The starting design is a nanobody of 124 residues, modelled against a DUF504 domain-containing protein from a Candidatus Woesearchaeota archaeon. It lays CDR3 along an exposed strand of the target, while CDR1, CDR2 and part of the framework cover a neighboring hydrophobic patch. Every structure and binding effect here is computed, and none is measured.

Target sequence: MIPIKELLNKIKWDKNENPEDYTVGYYDRLKKEIIEIPYNKITHISENFMLIDANGEEKMIPLHAIKIARKKGEQLWKRPISKD

Starting design: QVQLQESGGGLVQAGGSLRLSCAASGRISSNYIMGWFRQAPGKEREFVAAIHWSKGSTYDADSVKGRFAISRDNAKNTVYLQMNSLKPEDTAVYYCAADKLSRLGSGRSGVSYWGQGTQVTVSS

Numbering is sequential along each chain, not by an antibody scheme. The patch centers on target Phe49 and Met60, which meet binder Ile33, Phe47, Ala50 and Tyr59. CDR3 pairs its backbone with target Thr43 and Ile45. At the rim, binder Lys55 and Asp62 form salt bridges with target Glu58 and Arg29, respectively. Each variant is made from, and compared with, the best design so far, called the incumbent.

## Variant 1: L101V/G105D

In CDR3, Leu101 packs against target Ser46 and Leu51, and the Gly105 backbone hydrogen-bonds to target Asn9 and Trp13. The predicted change in binding is essentially none, so the starting design stays.

Val101 trades Leu51 for target Ile45, and Asp105 only grazes target Lys12 and Trp13. Binder Asp99 gains packing on target Phe49, which may help offset the lost hydrogen bonds.

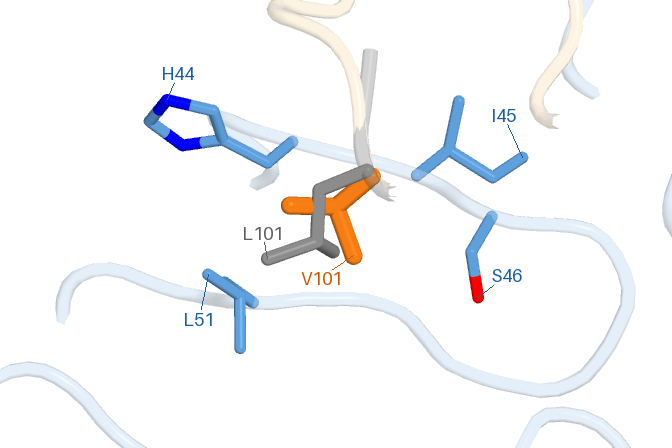
L101V near target His44, Ile45, Ser46 and Leu51, with the old side chain gray, the new one orange and target residues blue. These views use one predicted model apiece and draw its polar contacts as dashes; a bond that most other predictions lack is treated as absent in the text.

## Variant 2: D99H/G107R

Binder Asp99 hydrogen-bonds to target Ser46 and Asn48, including the Asn48 backbone, while Gly107 only brushes target Trp13. For this variant, predicted affinity falls sharply.

No reliable binding geometry emerges. A bulky, largely neutral histidine probably cannot replace a compact carboxylate among these hydrogen-bond donors, though Arg107 may also contribute.

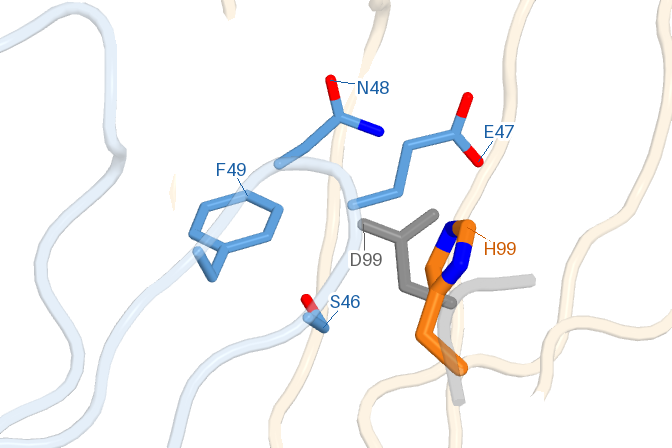
D99H beside target Ser46, Glu47, Asn48 and Phe49.

## Variant 3: Y59R

Tyr59, in CDR2, rests on target Met60 and Pro62. Taken on its own, Y59R appears to favor binding in the model, and this variant becomes the incumbent.

Arg59 still packs on Met60 and adds a hydrogen bond to its backbone. Binder Phe37 and Asp99 gain contact with target Phe49, and Ser112 hydrogen-bonds to target Asn48, though binder Asp60 loses its bond to target Arg29. The benefit may come from the new bond, closer seating around Phe49, or both.

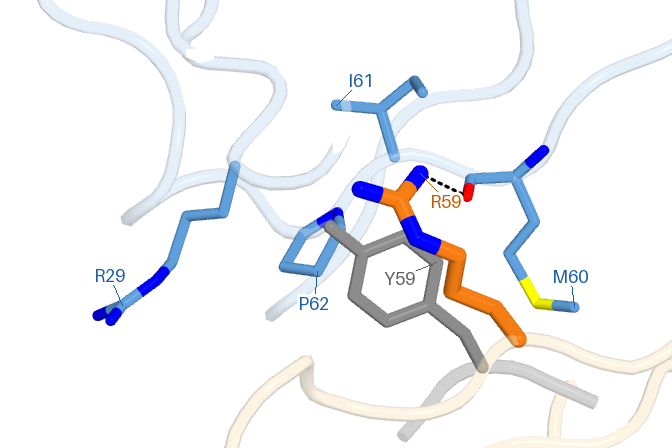
Y59R with target Arg29, Met60, Ile61 and Pro62.

## Variant 4: I33V/D99N

Here the changes shorten Ile33, which lies on target Phe49 and Met60, and neutralize Asp99 at the target's Ser46–Asn48 loop. Predicted binding is greatly diminished.

The model cannot place this nanobody with confidence. Asparagine keeps aspartate's size but swaps an acceptor oxygen for a donor group, which could spoil the hydrogen bonding. This pair alone cannot separate that effect from the smaller Val33.

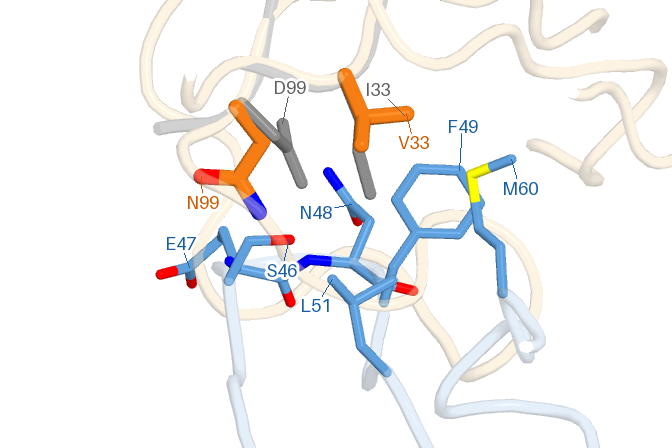
D99N and I33V laid onto the incumbent's pose, near target Ser46, Asn48, Phe49 and Met60.

## Variant 5: L101W/R103H/S112N

Leu101 contacts target Leu51, Arg103 skims target Thr43 and His44, and Ser112 packs on target Glu47 and hydrogen-bonds to Asn48. What these changes do, basically, is reduce predicted binding by a wide margin.

There is no trustworthy complex to inspect. Tryptophan may be too large for the space at 101, but any of the three could be responsible.

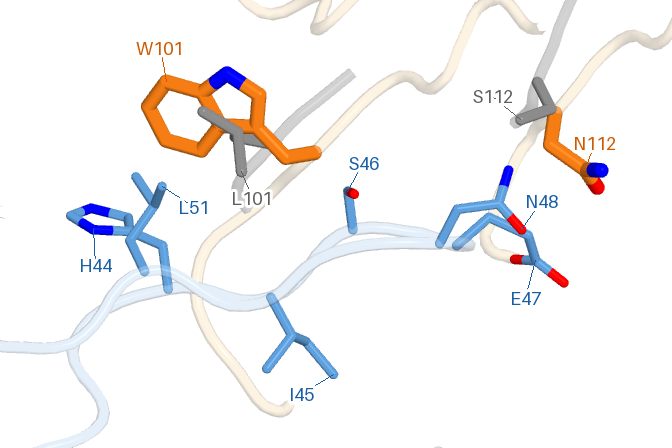
L101W and S112N along the target stretch from His44 to Asn48, with Leu51.

## Variant 6: I33T/R59Q/L101F

Binder Ile33, Arg59 and Leu101 cover target Phe49, Met60 and Leu51 between them. The computed change in binding is a large decrease.

No dependable pose is found. Threonine brings a hydroxyl to a greasy patch, glutamine shortens the reach of 59, and phenylalanine adds rigid bulk. Their effects cannot be separated.

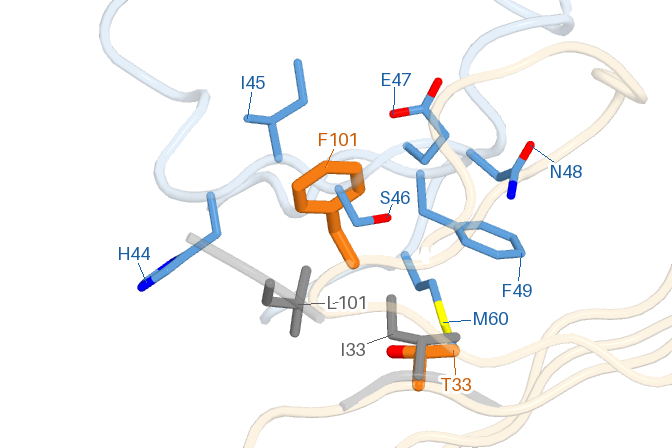
L101F and I33T overlaid on the incumbent's pose, near target Ile45, Ser46, Phe49 and Met60.

## Variant 7: S57T

Ser57, in CDR2, makes only glancing contact with target Met60. For S57T, predicted affinity stays level, and the incumbent is kept.

Thr57 is just as peripheral, so its extra methyl group apparently finds little to bury against.

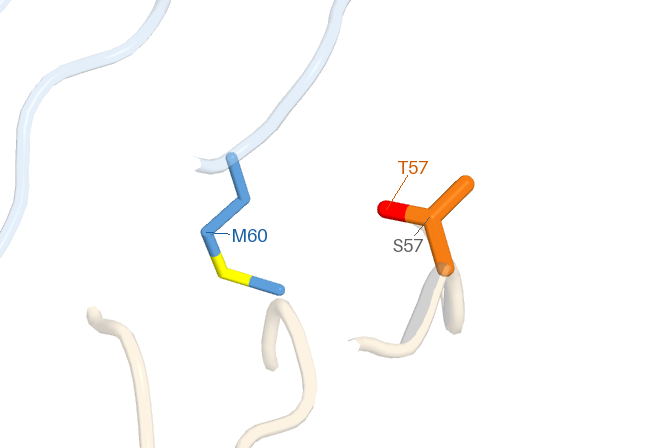
S57T next to target Met60.

## Variant 8: I51D/H52E/G105T

Binder Ile51 grazes target Met60, His52 grazes target Leu51, Glu58 and Met60, and the Gly105 backbone bonds to target Asn9. Taken together, these changes appear to strongly disfavor binding in the model.

The pose becomes uncertain, and the slight original contacts explain little. Position 51 usually faces a nanobody's core, where aspartate is costly, and Glu52 could repel target Glu58. Thr105 might also strain CDR3.

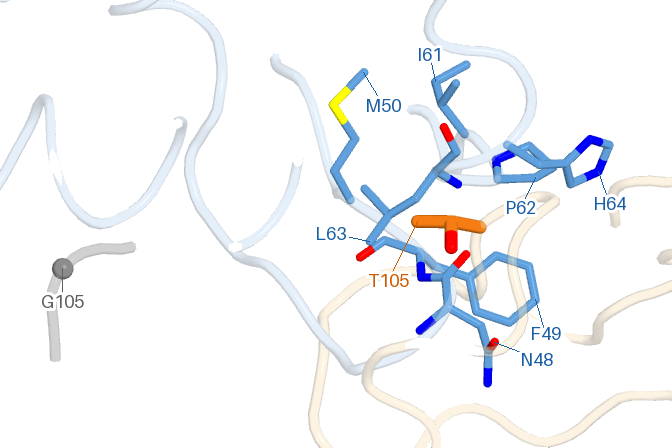
G105T in the variant laid onto the incumbent's pose, with target residues including Asn48, Phe49, Pro62 and His64.

## Variant 9: I33V/S102P/G105R

Here the changes involve Ile33 on target Phe49 and Met60, Ser102 paired with the target Ile45 backbone, and Gly105 bonded to target Asn9. Predicted binding is diminished.

Val33 keeps its packing partners, which shifts suspicion in variant 4 toward D99N. Pro102 loses the pairing with Ile45, as expected for a residue without a backbone NH, and Arg105 finds no stable partner. These CDR3 losses are the likely cause.

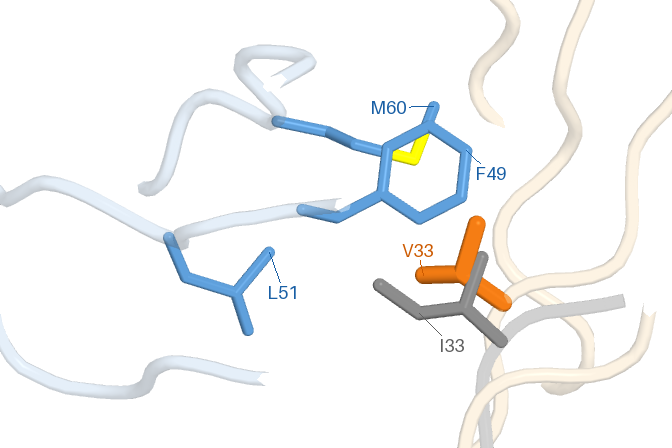
I33V against target Phe49, Leu51 and Met60.

## Variant 10: L101S/G105Q

Binder Leu101 touches target Leu51, and Gly105 bonds to target Asn9. What this pair does is cut predicted binding steeply.

The model settles on no convincing arrangement. Valine and aspartate were tolerated at these positions in variant 1, so neither original residue is indispensable. Serine may offer too little hydrophobic surface, although Gln105 cannot be cleared.

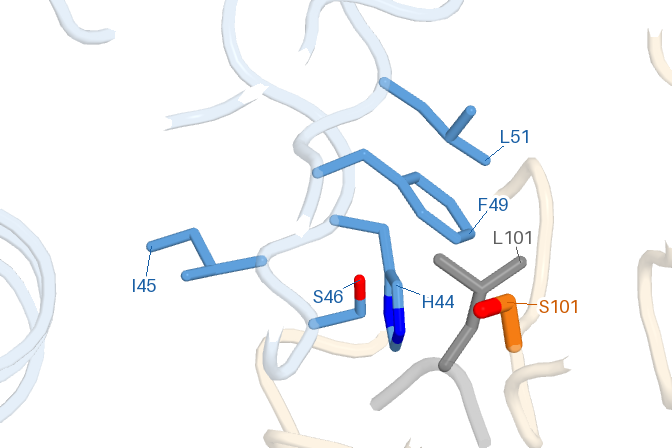
L101S among target His44, Ile45, Ser46, Phe49 and Leu51.

## Variant 11: L104I/G110L

Leu104 sits among target Leu8, Asn9, Tyr39, Ile42 and Ile45 and pairs its backbone with Thr43. Gly110 hardly reaches target Lys5 and Glu47. The predicted change in binding is an increase, making this the incumbent.

Ile104 keeps the backbone pairing and packs on Tyr39, Ile42 and Thr43. Leu110 now lies against target Lys5, Ile45, Ser46 and Glu47. Filling that space is a plausible source of the gain, though neither change is tested alone. Binder Arg59 now also sits near the like-charged target Arg29.

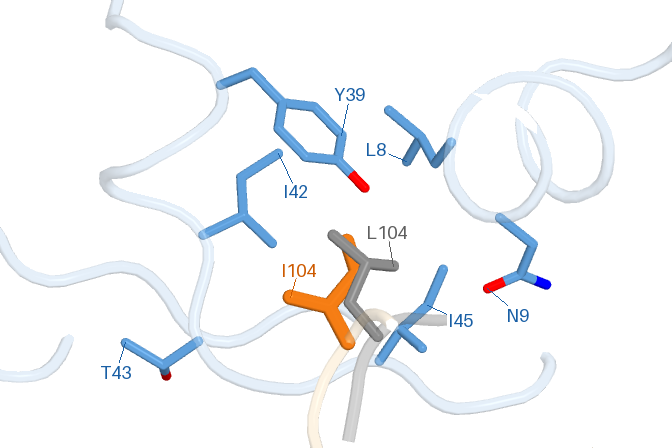
L104I surrounded by target Leu8, Asn9, Tyr39, Ile42, Thr43 and Ile45.

## Variant 12: R59V/S102V/S112A

Arg59 bonds to the target Met60 backbone and packs on Pro62, close to Arg29. Ser102 pairs with target Ile45, and Ser112 rests on target Glu47. For this variant, predicted affinity rises, and all three changes carry forward.

Val59 packs on Met60 without the charge repulsion, and binder Asp60 gains a salt bridge to Arg29. Val102, a good strand former, keeps the backbone pairing and adds packing on Ile45. Ala112 still touches Glu47. Better electrostatics and burial may both contribute.

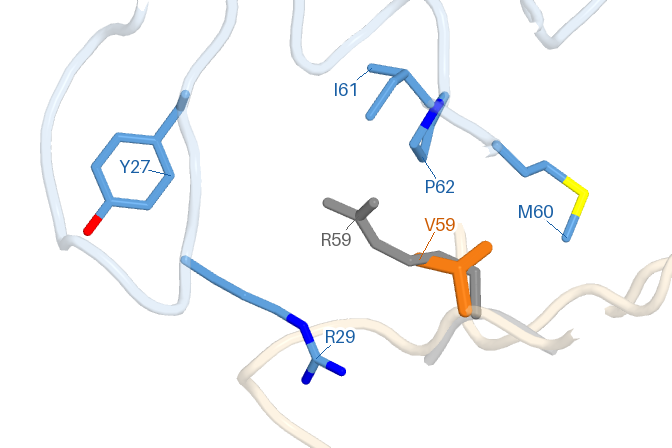
R59V with target Tyr27, Arg29, Met60, Ile61 and Pro62.

## Variant 13: V102L

Val102 both pairs with and packs against target Ile45. On its own, V102L appears binding-neutral in the model, so valine stays.

Leu102 preserves the backbone pairing but loses the packing, while binder Trp114 gains contact with target Asn48. The pairing may matter more here than the exact side chain.

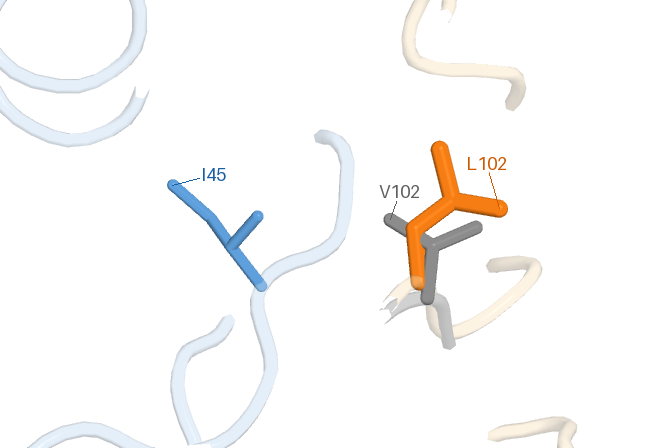
V102L beside target Ile45.

## Variant 14: D99N/V102L/R103H

Here Asp99 bonds to target Ser46, Asn48 and the Glu47–Asn48 backbone, Val102 lies on target Ile45, and Arg103 brushes target Thr43 and His44. With all three replaced, predicted binding is heavily diminished.

No credible pose remains. Because V102L alone is neutral, D99N and R103H are the likelier causes, and each has appeared in an earlier large loss.

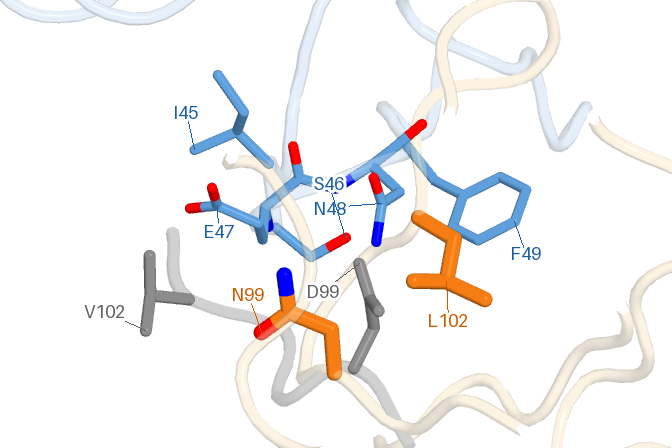
D99N and V102L laid onto the incumbent's pose, along target Ile45 to Phe49.

## Variant 15: D99T

Binder Asp99 hydrogen-bonds into the target's Ser46–Asn48 loop and packs on Phe49. What D99T does, basically, is reduce predicted binding severely.

This single change is enough to leave the pose unresolved. Threonine's short, branched side chain presumably cannot accept the hydrogen bonds that a carboxylate gathers from the loop.

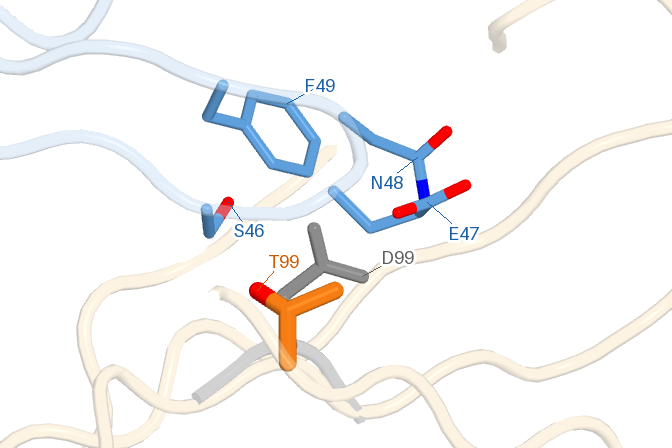
D99T overlaid on the incumbent's pose, with target Ser46, Glu47, Asn48 and Phe49.

## Variant 16: I33Y/L110T

Ile33 covers target Phe49 and Met60, and Leu110 covers target Lys5, Ile45, Ser46 and Glu47. The computed change in binding is a large decrease.

Tyr33 keeps only Met60, and binder Ala50 also loses Phe49, suggesting that the larger ring disturbs the patch. Thr110 hydrogen-bonds to Lys5 and Glu47 but offers less hydrophobic surface. New polar bonds at an exposed edge may not repay lost packing.

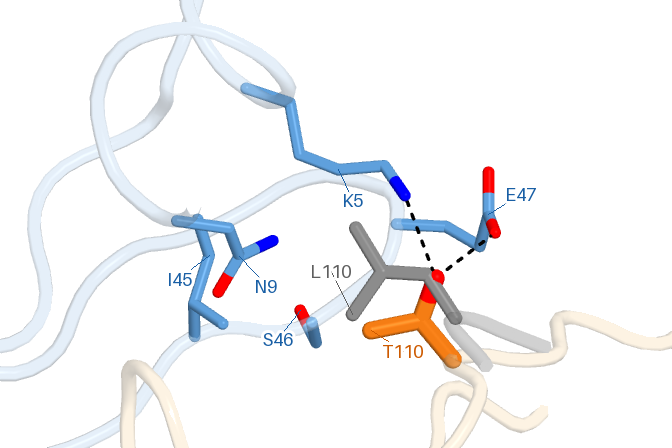
L110T near target Lys5, Asn9, Ile45, Ser46 and Glu47.

## Variant 17: V59Y/D99E

Val59 packs on target Met60, and Asp99 binds the target's Ser46–Asn48 loop. For this variant, predicted affinity falls a long way.

Tyr59 still meets Met60 and Glu99 keeps the loop hydrogen bonds, so local contacts do not explain the drop. Elsewhere, binder Lys55, Asp60 and Val102 lose contacts with target Glu58, Arg29 and Ile45, respectively. The longer glutamate may shift the nanobody, but tyrosine, already outperformed at 59, may share the blame.

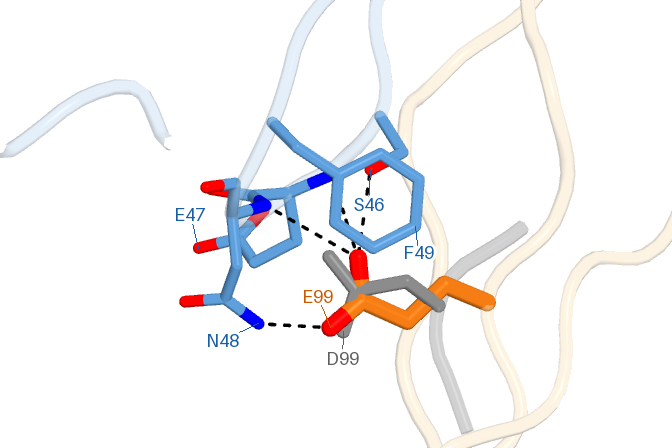
D99E against target Ser46, Glu47, Asn48 and Phe49.

## The final design and what the target wants

Variant 12 is the best overall. It carries Y59V/S102V/L104I/G110L/S112A relative to the start, is predicted to bind far better, and has a confidently modelled interface.

Final design: QVQLQESGGGLVQAGGSLRLSCAASGRISSNYIMGWFRQAPGKEREFVAAIHWSKGSTVDADSVKGRFAISRDNAKNTVYLQMNSLKPEDTAVYYCAADKLVRIGSGRSLVAYWGQGTQVTVSS

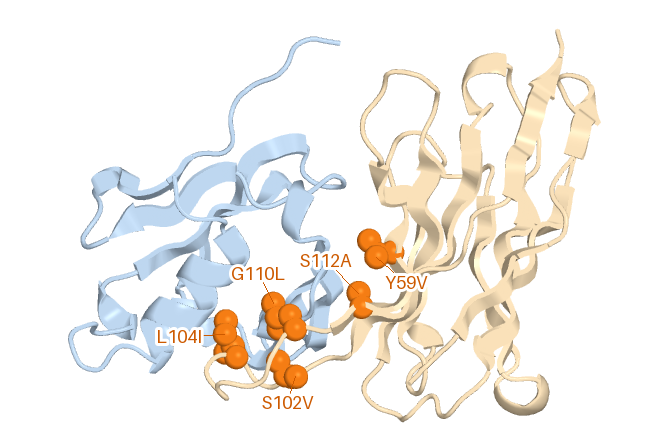
The final complex, with the target pale blue, the binder pale orange and side chains that differ from the start as orange spheres.

The predictions favor aspartate at binder position 99, facing the target's Ser46–Asn48 loop. Every variant replacing it fares far worse, although only threonine is tested alone. They also favor intact backbone pairing from binder 102 and 104 to target Ile45 and Thr43, with valine or leucine at 102, isoleucine at 104 and leucine alongside at 110.

Over target Phe49, Met60 and Leu51, the favored designs use modest aliphatic side chains at binder 33, 59 and 101, supported by framework Phe37 and Phe47. Complementary charges line the rim, with binder Asp60 and Asp62 facing target Arg29, and Lys55 facing target Glu58.

On the weaker evidence of combined changes, the predictions argue against proline at 102, aromatic or small polar residues at 33 and 101, and acids at 51 and 52. Glycine remains the cautious choice at 105.